The target is a DUF2200 domain-containing protein from Bullifex.

Target sequence: MDMEKLFNFKLSKIYPLLVAKAQKKNRSEEEVIACIIWLTGYDEEKIKNILLSDITYKDFFVNAPCMNEKRYLVKGSICGIKIEAIEDPIYKDIRILDKLIDDLAKGKSLEKLLP

Starting nanobody, numbered sequentially along the chain: QVQLQESGGGLVQAGGSLRLSCAASGSEVDLGVMGWYRQAPGKEREFVAGIDVFEITHYADSVKGRFTISRDNAKNTVYLQMNSLKPEDTAVYYCAVLLGLFASRRLSDPDEVNYWGQGTQVTVSS

The two are predicted to dock like this:
């Protein structure tokens, strides 16, 4: 995996992909935003303003107001990679968000996803 | 908002080669996993090959070693080089886009595909 390429994607290009994954399985954009709020501490208005900017995916996580300490309860594999084994903290947070949206798309309730 | 146009299909003798092309247009194609699926008469549509924006490739077991997927990100075009073709490869081949950076198990499920091309016929005669 080329982490530099991943880190430099603009959030504004990534976010629609997360929403599309969820919406394909009849989950809402509001539920995706709820996952992001839980993970990062950004509020909804801030997220919407950031999406109008050129912030990179890396800087989105670096500038997060309060990364949720419970995010390390997110376990499992994506693309054959165990999340708990990831050492780079930004790459780990990227994979945690992707896993949250994958589980949302698989039908998990927000209550179970976001303890 | 992604349009896909396949080309390069046709009739070929067993053991021969064909190269399929798929030109993609639209605002989301830069970040999608691109792939090829096929549907033989009387069969379900099945995964053939996929390639992500990092150029990591995936193949169905039935085509490994014979087919090669590649992509030209500057042209938003994906290619399928098909060598050592067999009559069992006869099918309509569909270009596909799956939105998202990571595709792994989603590739095996055609219902995960977000955009389909129109299809191009490949016929391999014995």
């Amino acid at each position: 995996m080329d982490m530099e390429k991943l880190f430099n994607f603009k959030l504004s290009k990534i976010y629609p992909l997360l929403v599309a994954k969820a919406q394909k399985k009849n989950r809402s954009e509001e539920e995706v935003i709820a996952c992001i709020i839980w993970l990062t501490g950004y509020d909804e208005e801030k997220i919407k303003n950031i999406l109008l900017s050129d912030i990179t995916y890396k800087d989105f996580f670096v500038n997060a107001p309060c990364m949720n300490e419970k995010r390390y309860l997110v376990k499992g594999s994506i693309c054959g990679i165990k999340i708990e084994a990831i050492e780079d903290p930004i790459y780990k947070d990227i994979r945690i968000l992707d896993k949250l949206i994958d589980d949302l798309a698989k039908g998990k309730s927000l209550e179970k996803l976001l303890p | 908002q992604v349009q896909l146009q396949e080309s390069g299909g046709g009739l070929v003798q067993a053991g021969g080669s064909l190269r399929l092309s798929c030109a993609a247009s639209g605002s989301e194609v830069d970040l999608g996993v691109m792939g090829w699926y096929r549907q033989a008469p009387g069969k379900e549509r099945e995964f053939v090959a996929g390639i992500d924006v990092f150029e990591i490739t995936h193949y169905a077991d039935s085509v490994k070693g014979r087919f090669t997927i590649s992509r030209d990100n500057a042209k938003n075009t994906v290619y399928l080089q098909m060598n050592s073709l067999k009559p069992e490869d006869t099918a309509v081949y569909y270009c596909a886009v799956l939105l998202g950076l990571f595709a792994s198990r989603r590739l095996s499920d055609p219902d995960e595909v977000n955009y389909w091309g129109q299809g191009t016929q490949v016929t391999v005669s014995s």

All structures and binding outcomes here are computed predictions, not measurements.

## Design 1: Positions 99 and 105

In the binder's CDR3 loop, Leu99 packs against target Leu17, while Arg105 has no steady target contact. What do Leu99Asn and Arg105Lys do together?

Result: A large predicted loss, with no reliable placement on the target. Replacing a hydrophobic partner of Leu17 with a polar amide is the likelier cause, though the edits are not separated. The starting nanobody remains the working design.

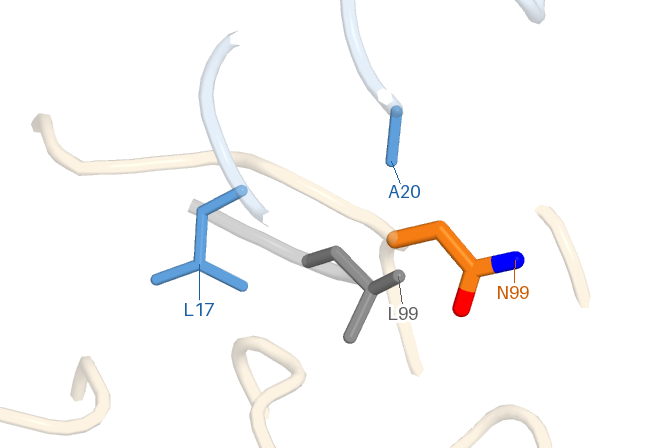
Leu99Asn near target Leu17 and Ala20, with the old side chain gray, the new one orange and target residues blue. Throughout, dashed lines are the polar contacts of just the one model drawn; some don't hold up in repeat predictions, and the text doesn't count them.

## Design 2: Position 102

Binder Phe102, in CDR3, rests against target Leu6, Cys79, Arg95 and Asp98. How does Phe102Leu fare?

Result: It is predicted to bind far worse and is dropped. No dependable pose emerges. Leucine is also hydrophobic, so the site probably needs the ring's size or flat shape.

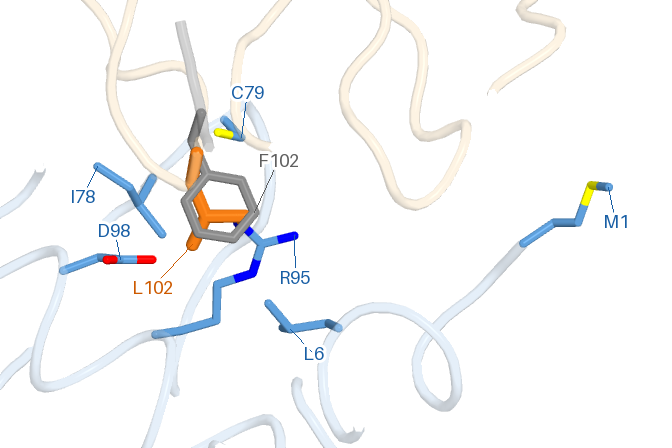
Phe102Leu with target Met1, Leu6, Ile78, Cys79, Arg95 and Asp98.

## Design 3: Positions 31 and 58

Binder Leu31, in CDR1, touches target Phe9, Lys13 and Leu17, while His58, in CDR2, has no stable partner. What follows from Leu31Tyr with His58Ile?

Result: The modelled interface improves, and this becomes the working design. Tyr31 keeps leucine's partners and adds target Ile14, while Ile58 reaches target Cys79. Binder Arg106 now packs on target Lys21. Binder Val53 and Val113 lose backbone hydrogen bonds to target Lys5 and Lys24, respectively, and binder Phe54 leaves Phe9. The added hydrophobic packing may outweigh these losses, but either edit could be responsible.

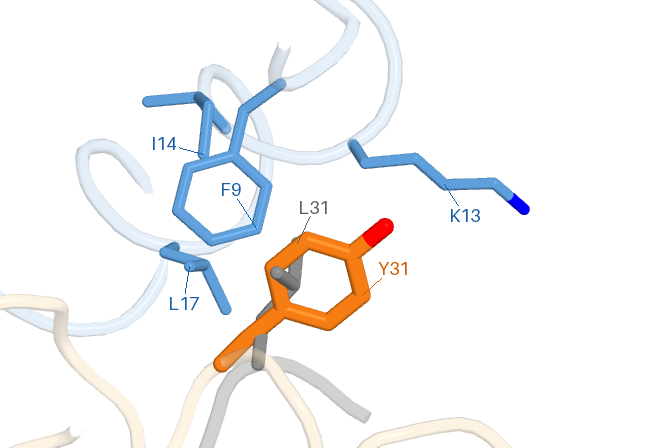
Leu31Tyr with target Phe9, Lys13, Ile14 and Leu17.

## Design 4: Position 31

Binder Tyr31 lies against target Phe9, Lys13, Ile14 and Leu17. What is the effect of Tyr31His?

Result: The modelled interface deteriorates sharply, so tyrosine stays. His31 misses Ile14, and binder Ile58 loses target Cys79, although binder Val53 and Phe54 regain Phe9. A smaller, more polar ring probably suits this largely hydrophobic patch poorly.

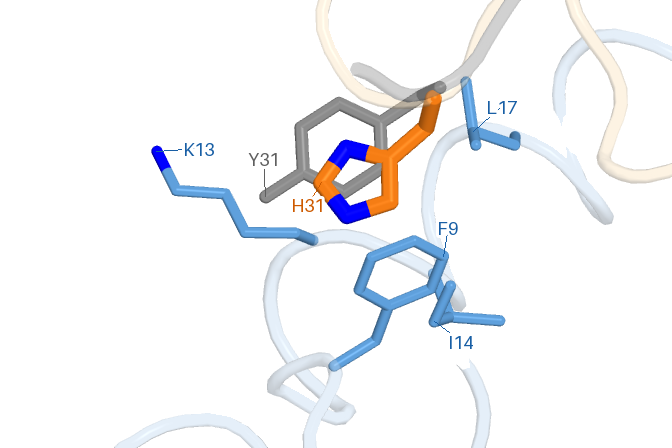
Tyr31His with target Phe9, Lys13, Ile14 and Leu17.

## Design 5: Position 106

Binder Arg106, in CDR3, packs on target Lys21, bringing two positive charges close. What does Arg106Ser do?

Result: The edit is predicted to impair binding and is not kept. Ser106 makes no lasting contact, and binder Asp111 loses its backbone hydrogen bond to target Lys24, though binder Ile56 picks up target Ile81. Arginine's packing may be worth more than the charge repulsion costs.

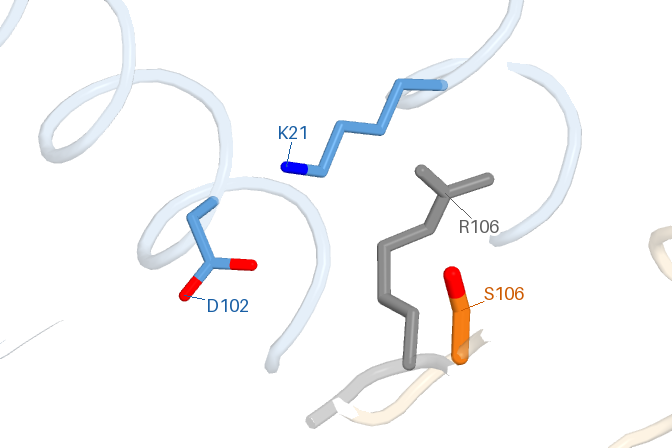
Arg106Ser with target Lys21 and Asp102.

## Design 6: Position 30

Binder Asp30, in CDR1, only grazes target Phe9. What happens with Asp30Arg?

Result: Predicted binding is far worse, with no trustworthy pose, so aspartate stays. So light a contact does not explain this. The charge reversal might disturb the loop or be unwelcome near the target's lysines.

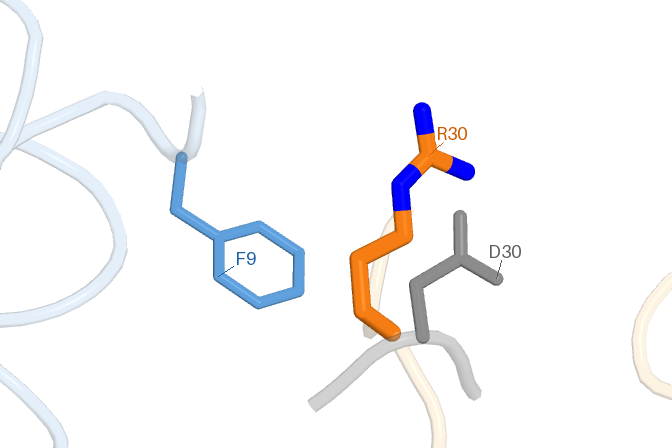
Asp30Arg near target Phe9, with the variant superimposed on the earlier design's pose.

## Design 7: Position 32

Binder Gly32 follows Tyr31 and makes no consistent target contact. Does Gly32Ser change anything?

Result: A predicted gain, and Ser32 joins the working design. It has no steady target contact either, but binder Val53 and Phe54 now pack on target Phe9. The effect is probably indirect, perhaps because serine restricts a backbone that glycine leaves flexible.

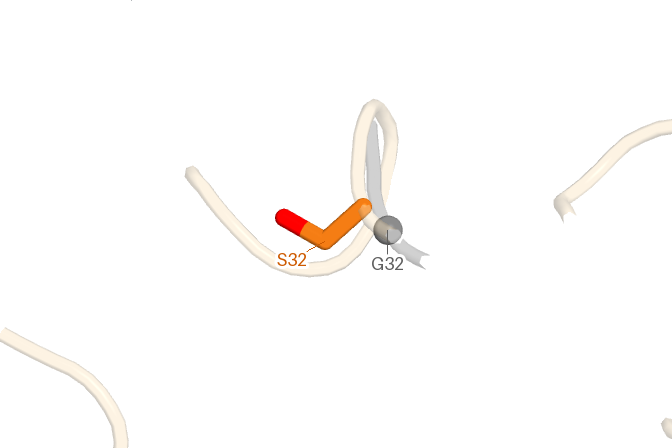
Gly32Ser, with no target residue near enough to be drawn.

## Design 8: Position 103

Binder Ala103, in CDR3, brushes target Ile78 and Cys79. What comes of Ala103Gly?

Result: Predicted binding is essentially unchanged, and the working design keeps alanine. Gly103 brushes the same residues, suggesting that the methyl group adds little in this setting.

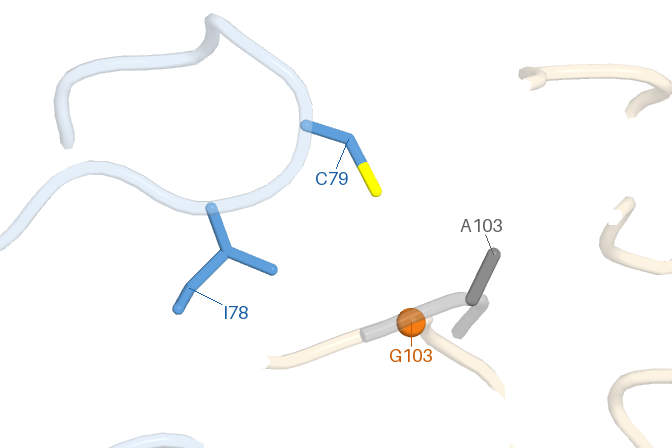
Ala103Gly with target Ile78 and Cys79.

## Design 9: Position 102

In the current working design, binder Phe102 sits against target Met1, Leu6, Ile94, Arg95 and Asp98. How does Phe102Leu fare here?

Result: Again it is predicted to bind far worse, and its placement is uncertain. Phenylalanine stays. The same outcome in two backgrounds suggests that the ring is an anchor, covering surface that leucine cannot.

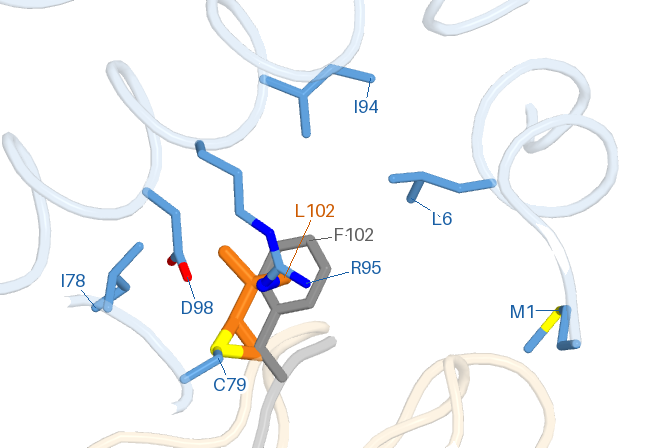
Phe102Leu with target Met1, Leu6, Ile78, Cys79, Ile94, Arg95 and Asp98.

## Design 10: Position 31

Binder Tyr31 contacts target Phe9, Lys13, Ile14 and Leu17. With Ser32 and Ile58 in place, what does the reversion Tyr31Leu do?

Result: A predicted loss, so tyrosine is retained. Leu31 keeps the other partners but loses Ile14. This isolates a contribution from tyrosine, probably through its longer reach, while leaving that of Ile58 unknown.

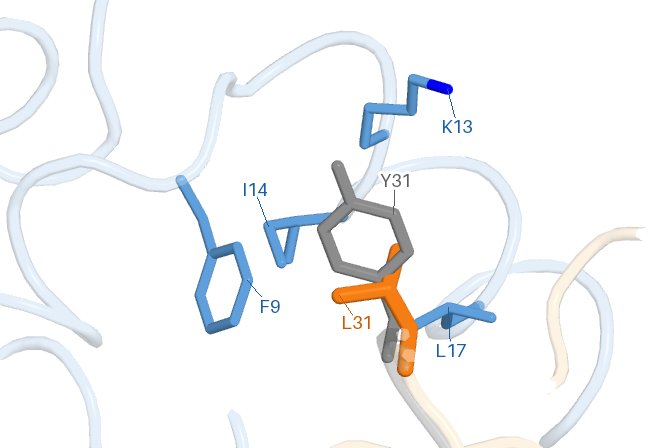
Tyr31Leu with target Phe9, Lys13, Ile14 and Leu17.

## Design 11: Positions 103 and 106

Binder Ala103 lightly touches target Ile78 and Cys79, and binder Arg106 lies against target Lys21. What do Ala103Ser and Arg106Thr do together?

Result: The modelled interface deteriorates greatly, and neither edit is kept. Ser103 retains the light contacts, while Thr106 leaves Lys21 and only skims the target's Asp102 and Lys106. Lost arginine packing would fit Design 5, but a hydroxyl beside hydrophobic Ile78 may also contribute.

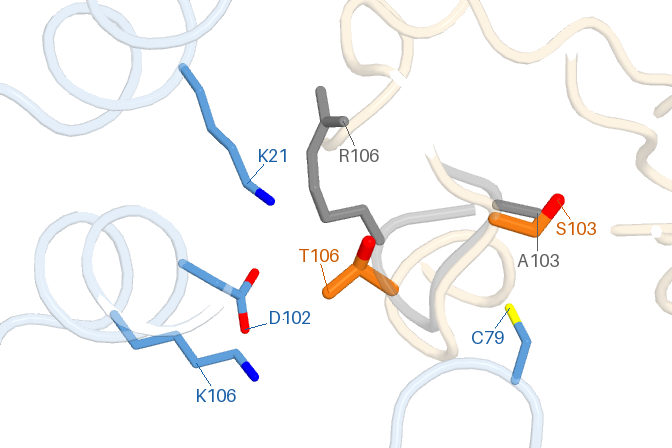
Arg106Thr and Ala103Ser with target Lys21, Cys79, Asp102 and Lys106.

## Design 12: Position 31

Binder Tyr31 spans target Phe9, Lys13, Ile14 and Leu17. What is the outcome of Tyr31Trp?

Result: It is predicted to impair binding severely and is set aside. Trp31 holds only Leu17, probably because its double ring is too bulky to settle in. Alongside leucine and histidine, this suggests that fit matters more than size or aromaticity alone.

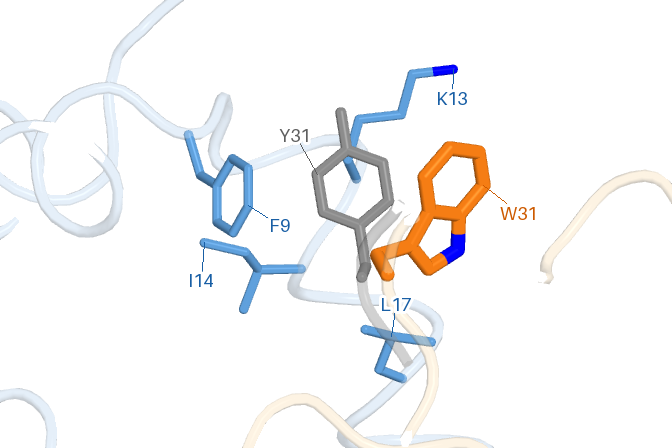
Tyr31Trp with target Phe9, Lys13, Ile14 and Leu17.

## Design 13: Position 100

Binder Gly100, in CDR3, makes glancing contact with target Leu17. What does Gly100Ser bring?

Result: This version is predicted to bind better and becomes the working design. Ser100 lightly touches both Leu17 and target Lys21. That small addition hardly explains the outcome, and serine may also steady the loop between binder Leu99 and Leu101.

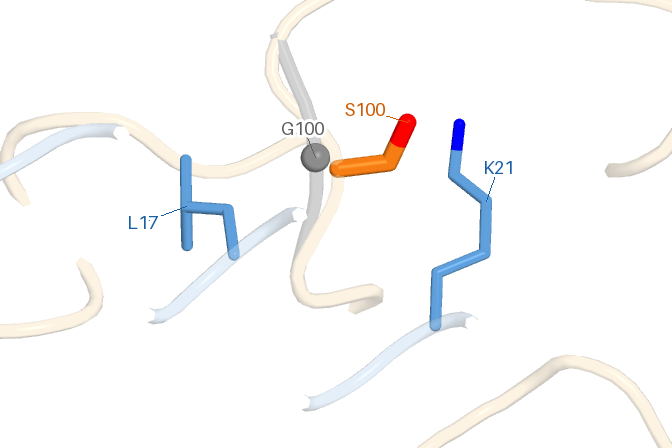
Gly100Ser with target Leu17 and Lys21.

## Design 14: Position 103

Binder Ala103 still brushes target Ile78 and Cys79. With Ser100 present, what does Ala103Gly do?

Result: This time there is a predicted loss, and alanine stays. Gly103 grazes Cys79 but no longer Ile78. Since the same edit was neutral in Design 8, the methyl group's value seems to depend on the surrounding loop.

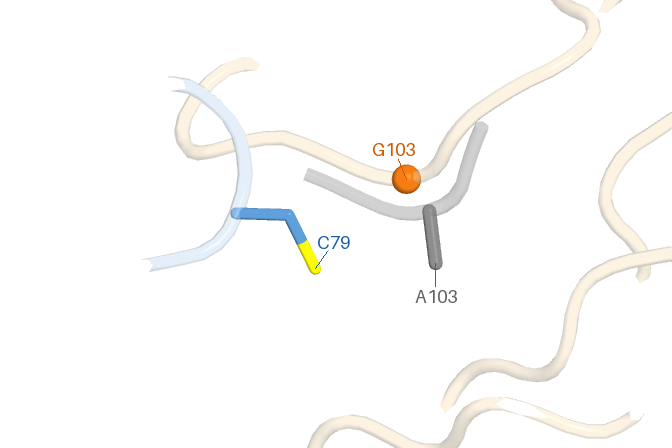
Ala103Gly with target Cys79.

## Design 15: Positions 100 and 104

Binder Ser100 skims target Leu17 and Lys21, and binder Ser104 skims target Ile78 and Cys79. How do Ser100Asn and Ser104Arg fare together?

Result: The pair is predicted to bind worse and is not adopted. Arg104 packs on target Ile78, Cys79 and Asp102 and forms salt bridges with target Asp98 and Asp102, but sits near the like charge of Lys21. Asn100 loses Leu17. Repulsion, the cost of burying charge or a poorer fit at position 100 could offset the salt bridges, and neither edit can be singled out.

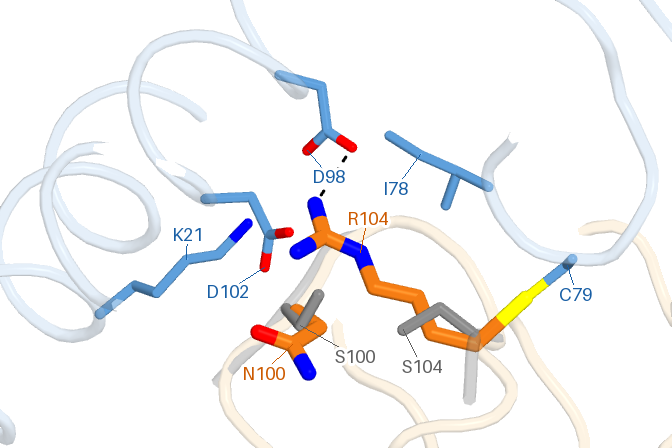
Ser104Arg and Ser100Asn with target Lys21, Ile78, Cys79, Asp98 and Asp102.

## What the predictions favor

The best design overall is Design 13, carrying Leu31Tyr, Gly32Ser, His58Ile and Gly100Ser. It is predicted to bind far better than the starting nanobody, with a confidently modelled interface.

Final sequence: QVQLQESGGGLVQAGGSLRLSCAASGSEVDYSVMGWYRQAPGKEREFVAGIDVFEITIYADSVKGRFTISRDNAKNTVYLQMNSLKPEDTAVYYCAVLLSLFASRRLSDPDEVNYWGQGTQVTVSS

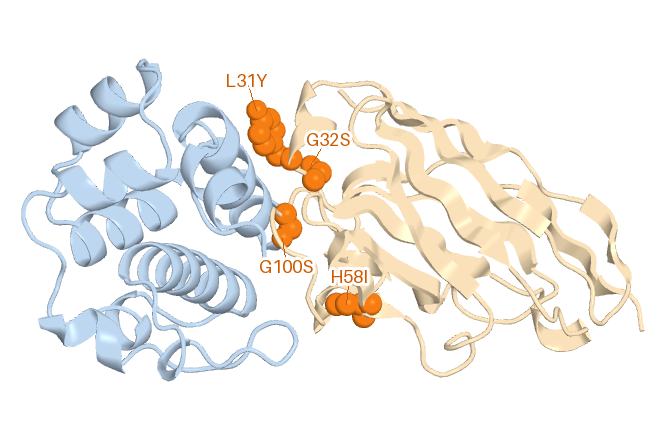
The whole final complex, with the target pale blue, the binder pale orange and side chains that differ from the start as orange spheres.

The predictions favor well-fitted hydrophobic packing on the target's helices. Binder position 102 favors phenylalanine, against target Met1, Leu6, Ile94, Arg95 and Asp98. Position 31 favors tyrosine, against target Phe9, Lys13 and Ile14. Binder Val53, Phe54 and Leu101 also cover Phe9, while binder Leu99 meets target Leu17 and Ala20, and binder Ile58 meets target Cys79. None of these supporting residues is tested alone.

Among the polar contacts, the long Arg106 of the binder is favored beside target Lys21 despite their like charges. Binder Glu112 forms a salt bridge with target Lys25, and backbone hydrogen bonds link binder Asp111 and Val113 to target Lys24 and binder Val53 to target Lys5. Serine is favored over glycine at binder positions 32 and 100, and alanine is the safer choice at 103.

The predictions argue against leucine at binder position 102, against leucine, histidine or tryptophan at 31, against arginine at 30 and against short side chains at 106. Asn99 and Arg104 also call for caution, though each appears only alongside another edit. New salt bridges do not guarantee better predicted binding.